# Nanobody mutations against a TonB C-terminal domain-containing protein

The target was a TonB C-terminal domain-containing protein from unclassified candidate division NC10.

Target sequence: MGRGAGDAGAGTGGASLAGVLRSIRTKIEQARIYPDAARREGIQGTVDLRFRIAADGSVEAMEILRSSGHRILDEASAQTIRRAAPYPRVPGWVRLPLSYRLDR

Starting nanobody, numbered sequentially along the chain: QVQLVESGGGLVQAGGSLRLSCAASGFTFEYRRMYWYRQAPGKEREWVAAIGLFDDKTEYADSVKGRFTISRDNAKNTVYLQMNSLKPEDTAVYYCYVPAYDDYWGQGTQVTVSA

Folding the sequences together gives this model.
Amino acid sequence: MGRGAGDAGAGTGGASLAGVLRSIRTKIEQARIYPDAARREGIQGTVDLRFRIAADGSVEAMEILRSSGHRILDEASAQTIRRAAPYPRVPGWVRLPLSYRLDR
Amino acid sequence: QVQLVESGGGLVQAGGSLRLSCAASGFTFEYRRMYWYRQAPGKEREWVAAIGLFDDKTEYADSVKGRFTISRDNAKNTVYLQMNSLKPEDTAVYYCYVPAYDDYWGQGTQVTVSA
């Protein structure tokens, strides 16, 4: 087996995983769009969701863990996750909230 | 509670076409990547095609590329496999598959392609 064990973290290490997860969350937040209809109606909320990344970087599964209480925000969040693909691979589920708040 | 029901299989001559359907229930269909697999007698189950969430991206095994087309209708909770230019080596039971905690498979539908 490989003798590179001493620098196993250097090539693929913990900064890589933590940084990858941060970059995924940043991609998603940058792709988030507040739906115009929700903004006009004053609809706010937070969607708590998780998703799995397939080998090719696409989204293979997604679950809404806690609805915002508003279908328009839940659907917007799901579409954001799809649009921001492809993602770097990470094992398991990626979980994050998406918050929709009006400036005030 | 998850149910996947395949249909549309049958006997067809080489060069012919079939369209398979998989009706899904018990989960939020549009939030799942959907797959078709097949298994010939005495062989391991093999991947055939996949379609992403909201029908965003399709992928195919090399052996079927250019001949098979996967599609989905989210309003009907149904995934399809259009199979054209069928060959005897396509003979298999075709399965619909959805990833979840306990990965779900349909019962399968038989496709038999005669020379």

Every structure and binding outcome below was computed rather than measured.

## Design 1: L53F

Logged L53F. Predicted affinity for the target worsened. In the starting binder, L53 of CDR2 rested against target V59, E60 and M62. With phenylalanine there, no reliable binding pose emerged, perhaps because the rigid ring was too bulky for that spot. L53 was kept.

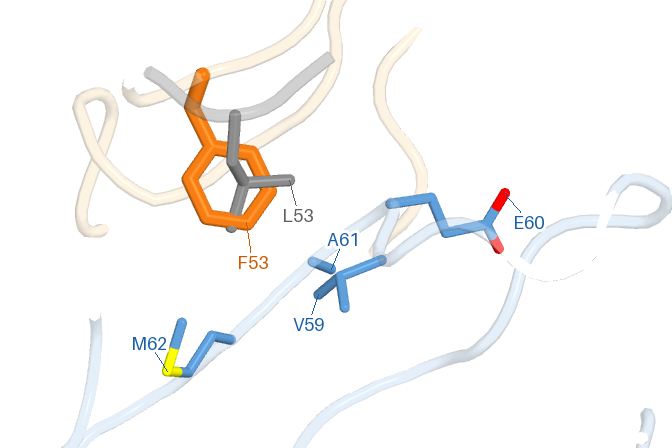
L53F beside target V59, E60, A61 and M62, with the old side chain in gray, the new one in orange and target residues in blue. Throughout, dashed lines are the polar contacts of just the one model drawn; the text follows the consensus of the predictions, so the two can differ.

## Design 2: F54L+P99A

With F54L+P99A, the binder was predicted to hold the target far more tightly. In CDR2, L54 lay against the same helical target residues as F54 had: A78, Q79 and R82. In CDR3, A99 touched target E60, as P99 had, and binder D55 gained a contact with target R82.

A smaller, more flexible side chain may have settled better on the helix, or removing proline may have relaxed CDR3, but the two effects were not separated. This became the best design so far.

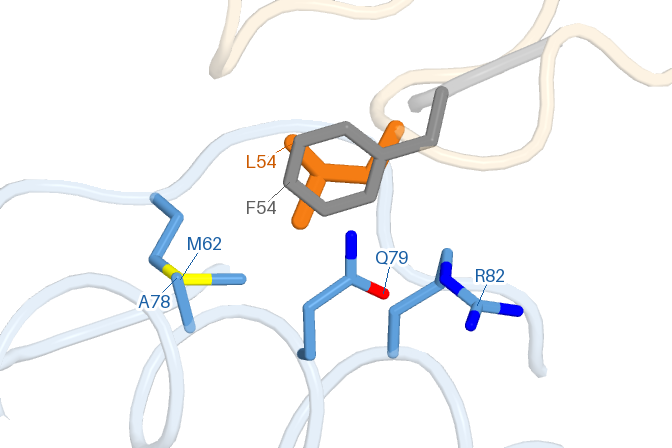
F54L with target M62, A78, Q79 and R82.

## Design 3: Y31I+L54R

The Y31I+L54R change hurt predicted binding badly. Binder Y31, in CDR1, had made a backbone-to-backbone hydrogen bond with target M62 and nestled against M62, I64 and A78. The variant could not be docked with confidence. Losing the ring on that hydrophobic patch or putting a positive charge beside target R82 could each have been costly. Neither mutation was kept.

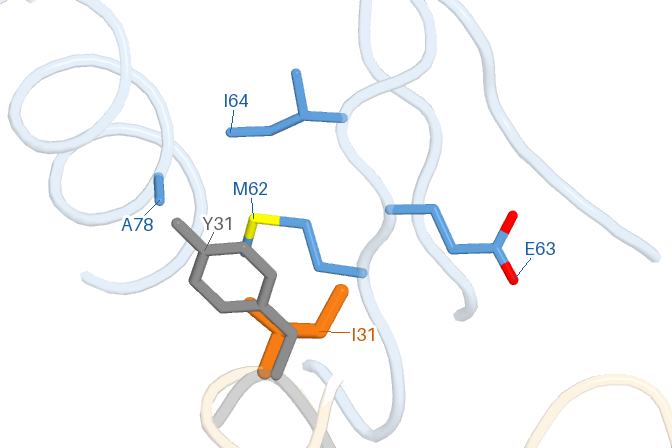
Y31I, overlaid on the earlier design's pose, with target M62, E63, I64 and A78.

## Design 4: Y31R

Should Y31R be adopted, the target was expected to be held far more weakly. The tyrosine's contacts with target M62, I64 and A78 gave way to an uncertain pose. A charged, flexible arginine was probably a poor substitute for a flat ring on these nonpolar side chains, and Y31 stayed.

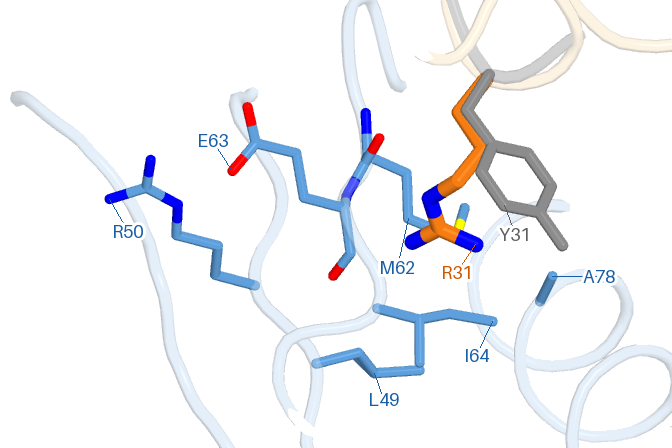
Y31R, overlaid on the earlier design's pose, with target L49, R50, M62, E63, I64 and A78.

## Design 5: L53I

Logged L53I. Predicted affinity improved. In the best design so far, binder L53 touched target V59, E60 and A61. I53 kept V59 and reached R82 in place of the other two, while binder Y35 gained packing against target E60.

Leucine and isoleucine are the same size, so the gain probably came from shape. Together with L53F, this suggested a spot suited to a compact aliphatic group. I53 was carried forward.

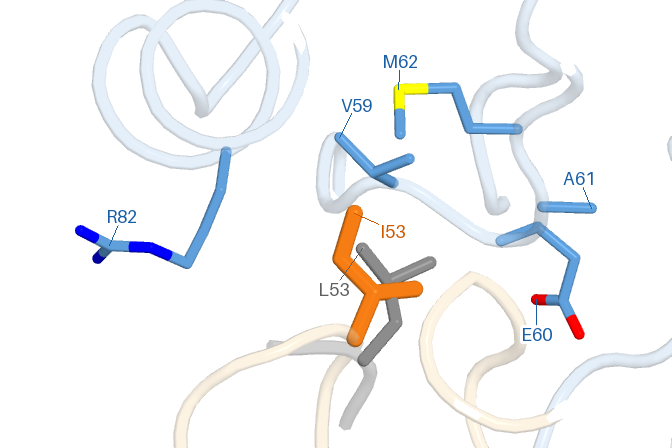
L53I with target V59, E60, A61, M62 and R82.

## Design 6: L54I+A100G

With L54I+A100G, the modelled binder held the target far less tightly. L54 had sat on target A78, Q79 and R82, whereas A100 in CDR3 had only grazed target R52. No dependable pose remained. Isoleucine might have fitted the helix poorly and glycine might have loosened the loop, but this pair alone could not apportion the loss. Both were dropped.

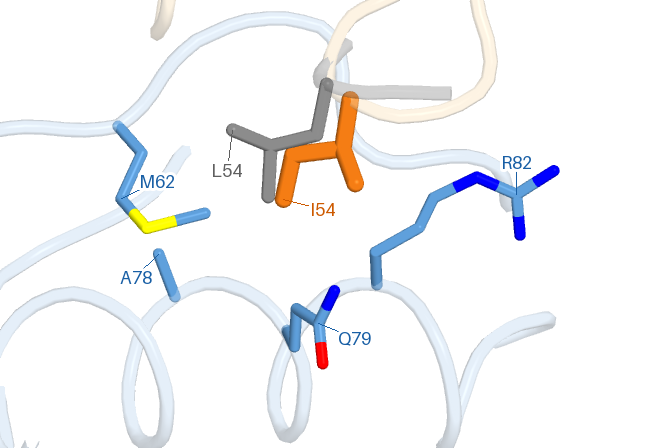
L54I with target M62, A78, Q79 and R82.

## Design 7: Y97R+D103S

The Y97R+D103S change was roughly neutral for predicted binding. Neither CDR3 position touched the target consistently, before or after. Elsewhere, binder A100 gained packing against target R52, while binder R32 lost its hydrogen bond to the target M62 backbone and binder Y35 lost its hold on target E60. These shifts brought no clear net gain, and the best design so far was unchanged.

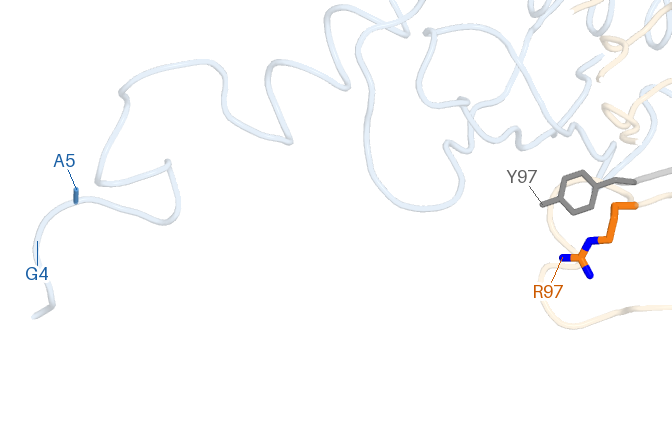
Y97R with target G4 and A5.

## Design 8: R32Y+R33Q+A99Y

Should R32Y+R33Q+A99Y be adopted, a far weaker hold on the target was predicted. Binder R32 had touched target A61, hydrogen-bonded to the M62 backbone and formed a salt bridge with E63. Binder R33 had formed a salt bridge with target D56, a hydrogen bond with S58, and both packing and a backbone hydrogen bond with E60.

The variant had no convincing pose. It removed two positive charges from an acidic surface and put a large ring where A99 had only brushed target E60, any of which could have mattered. It was set aside.

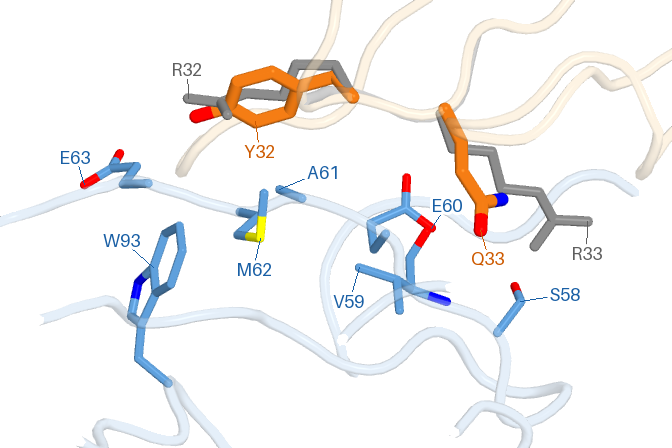
R33Q and R32Y, overlaid on the earlier design's pose, with target S58, V59, E60, A61, M62, E63 and W93.

## Design 9: Y31N

Logged Y31N. Computed affinity fell sharply, and the binder could no longer be placed reliably. Asparagine is short and polar, and presumably could not cover target M62, I64 and A78 as the tyrosine had. Y31 was retained.

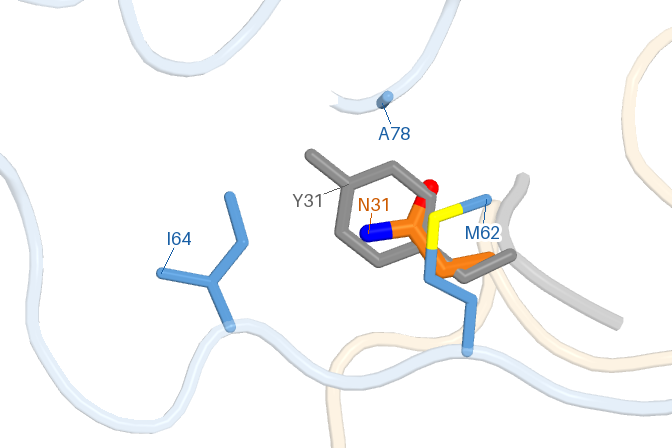
Y31N with target M62, I64 and A78.

## Design 10: Y31F+Y35N+Y101R

With Y31F+Y35N+Y101R, predicted binding was much weaker. Besides Y31 on its hydrophobic patch, this replaced binder Y35, which had hydrogen-bonded to and leaned on target E60, and binder Y101 in CDR3, which had rested on target W93. No trustworthy pose was found. With three tyrosines changed together, the result did not show whether phenylalanine alone could serve at position 31. None of the mutations was kept.

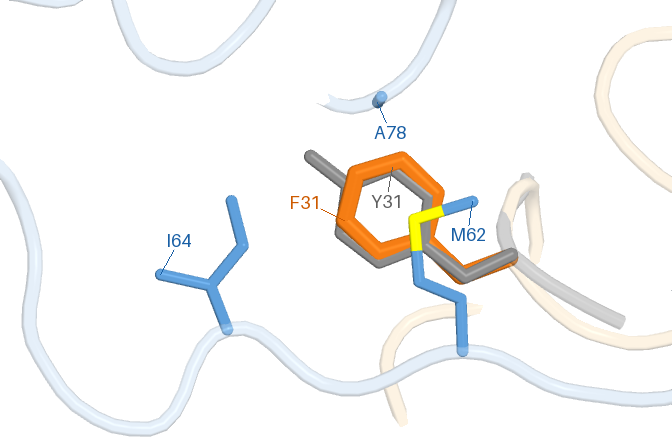
Y31F with target M62, I64 and A78.

## Design 11: I53G+L54F+A99P

The I53G+L54F+A99P change did severe harm to predicted binding, leaving the pose unresolved. Glycine removed the side chain that had touched target V59 and R82. The other two mutations restored the starting residues facing the target helix and E60, undoing the favorable pair from design 2. Both the lost packing and the reversal plausibly contributed, so I53, L54 and A99 stayed.

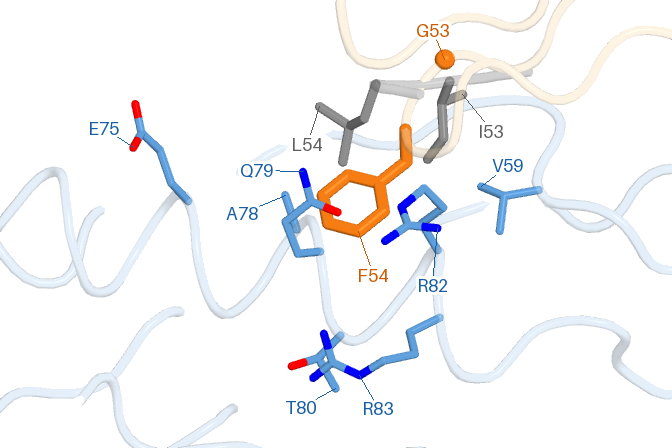
L54F and I53G, overlaid on the earlier design's pose, with target V59, E75, A78, Q79, T80, R82 and R83.

## Design 12: Y35D

Should Y35D be adopted, the target was predicted to be held much more loosely. Binder Y35 had supplied a hydrogen bond and packing to target E60, whereas D35 made no consistent target contact. Binder R33 also lost its salt bridge to target D56 and its hydrogen bond to S58. Aspartate was probably too short and, facing a glutamate, unfavorably charged. The mutation was rejected.

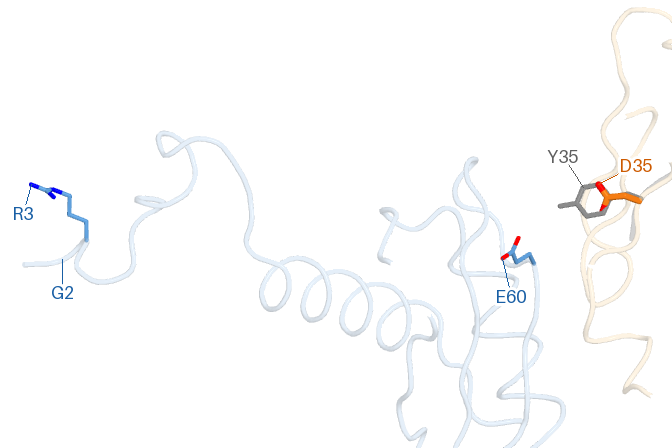
Y35D with target G2, R3 and E60.

## Design 13: Y31L

Logged Y31L. Predicted affinity worsened, though less drastically than with arginine or asparagine. L31 preserved the backbone hydrogen bond and packing with target M62 but no longer reached I64 or A78. Binder Y35 also let go of target E60, and binder Y101 of target W93. Leucine's hydrophobicity seemed to recover only part of what the larger ring provided, so Y31 remained.

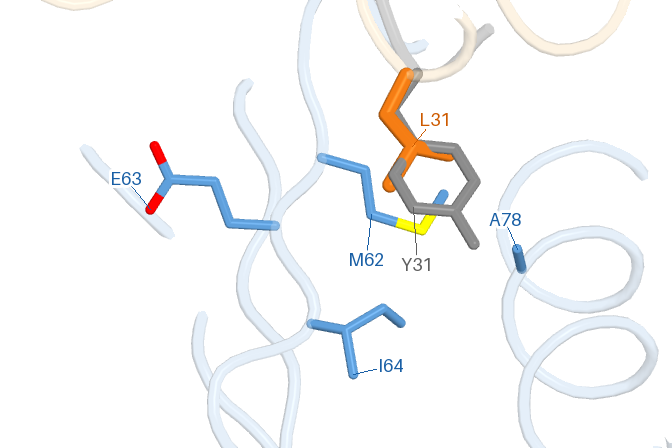
Y31L with target M62, E63, I64 and A78.

## Design 14: R32N+D56S+Y97R

With R32N+D56S+Y97R, the binder was predicted to bind more tightly. N32 still touched target A61 but gave up the arginine's hydrogen bond to M62 and salt bridge with E63. In CDR2, binder D56 had by this stage no consistent target contact, whereas S56 packed against target R82. R97, like Y97, made no lasting contact, and binder A100 gained a hydrogen bond from its backbone to target R52.

The new contacts may have outweighed the lost ones, though no single mutation could be credited. The R32 salt bridge was evidently dispensable in this combination. All three mutations entered the best design so far.

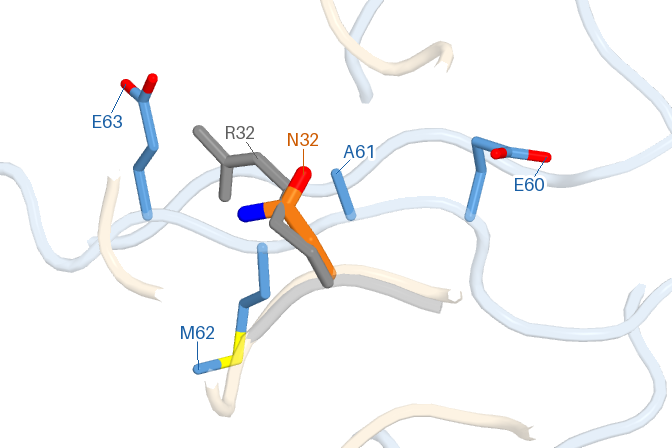
R32N with target E60, A61, M62 and E63.

## Design 15: L54I

The L54I change, made alone, greatly weakened predicted binding. Leucine's packing on target A78, Q79 and R82 was replaced by no credible pose, so this mutation could have sufficed for the loss in design 6.

The same swap had helped at position 53. Isoleucine branches next to the backbone, while leucine and the starting phenylalanine branch one carbon farther out, which may have let them reach the helix without crowding the loop. L54 was kept.

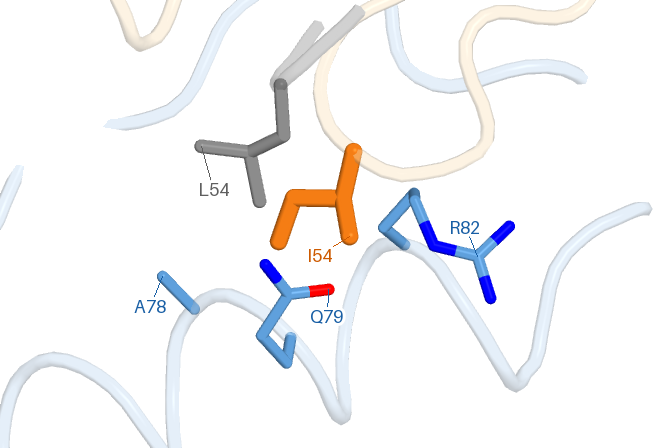
L54I, overlaid on the earlier design's pose, with target A78, Q79 and R82.

## Design 16: Y31M+Y35R+A99V

Should Y31M+Y35R+A99V be adopted, far weaker binding was expected. M31 kept the backbone hydrogen bond to target M62 and touched M62 and A78, but missed I64. R35 replaced the tyrosine's hydrogen bond and packing with a salt bridge to target E60, and V99 pressed on E60 where alanine had only skimmed it. These reasonable-looking contacts did not explain the size of the loss. The design was not carried forward.

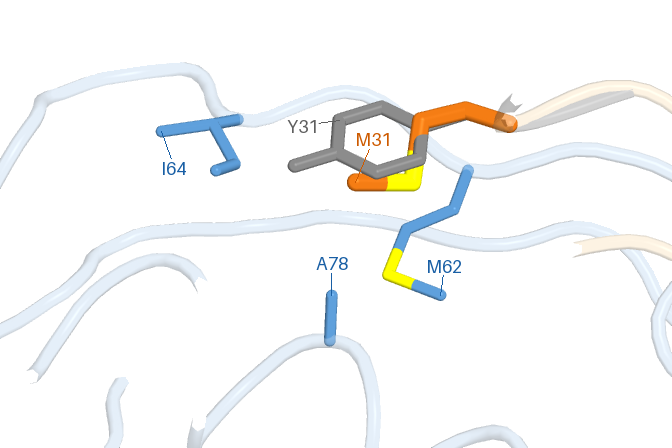
Y31M with target M62, I64 and A78.

## Design 17: Y31P

Logged Y31P. Modelled affinity dropped steeply, with no well-defined pose. Proline removed the aromatic ring from target M62, I64 and A78. It also restricts the backbone and lacks an amide hydrogen, which may have disturbed the main-chain pairing with M62. Y31 stayed.

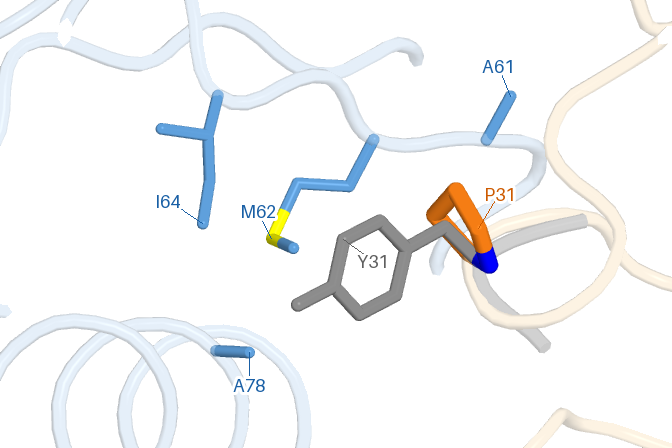
Y31P, overlaid on the earlier design's pose, with target A61, M62, I64 and A78.

## Design 18: Y31T

With Y31T, the binder was predicted to bind far less tightly, and its position on the target was uncertain. Threonine offered a hydroxyl, as tyrosine did, but probably too little nonpolar surface to span target M62, I64 and A78. It was not adopted.

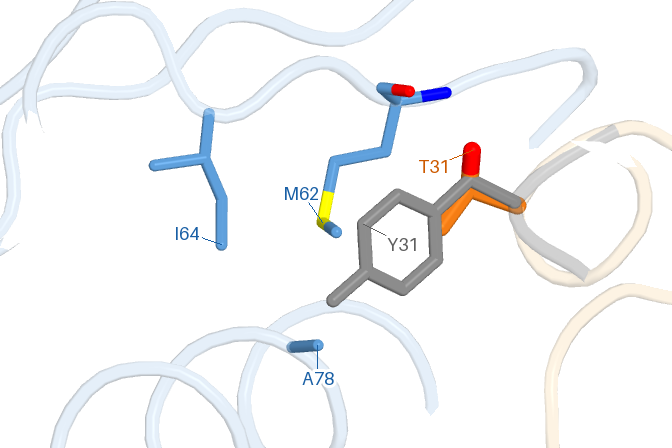
Y31T with target M62, I64 and A78.

## The resulting binder and what the target favored

The best overall was design 14, carrying R32N+L53I+F54L+D56S+Y97R+P99A. It was predicted to bind far better than the starting nanobody, with a confidently modelled interface.

Final sequence: QVQLVESGGGLVQAGGSLRLSCAASGFTFEYNRMYWYRQAPGKEREWVAAIGILDSKTEYADSVKGRFTISRDNAKNTVYLQMNSLKPEDTAVYYCRVAAYDDYWGQGTQVTVSA

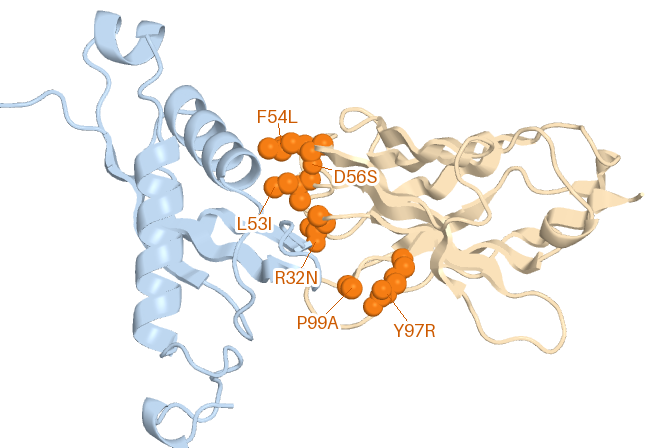
The whole final complex, with the target in pale blue, the binder in pale orange and side chains that differ from the start as orange spheres.

In CDR1, the predictions favored a large aromatic residue at binder position 31, covering target M62, I64 and A78 while its backbone paired with M62. Every design that replaced this tyrosine fared worse, although phenylalanine and methionine were never tested alone. The favored designs also kept binder R33, bonded to target D56, S58 and E60, and binder Y35, bonded to target E60. The importance of R33 was inferred from its contacts, since it was never mutated by itself.

In CDR2, the predictions favored precisely shaped aliphatic side chains: isoleucine at 53 against target V59 and R82, and leucine at 54 against target A78, Q79 and R82. Binder N32, S56 and A99 were supported only as parts of combinations. In CDR3, the final model had the A100 backbone bonded to target R52, and Y101 resting on target W93 and hydrogen-bonded to target E63.

The predictions argued against small, polar or charged residues at binder position 31, aspartate at 35, phenylalanine at 53 and isoleucine at 54. Overall, they favored close hydrophobic fit alongside the polar contacts of R33 and Y35, and an added salt bridge was no guarantee of a better design.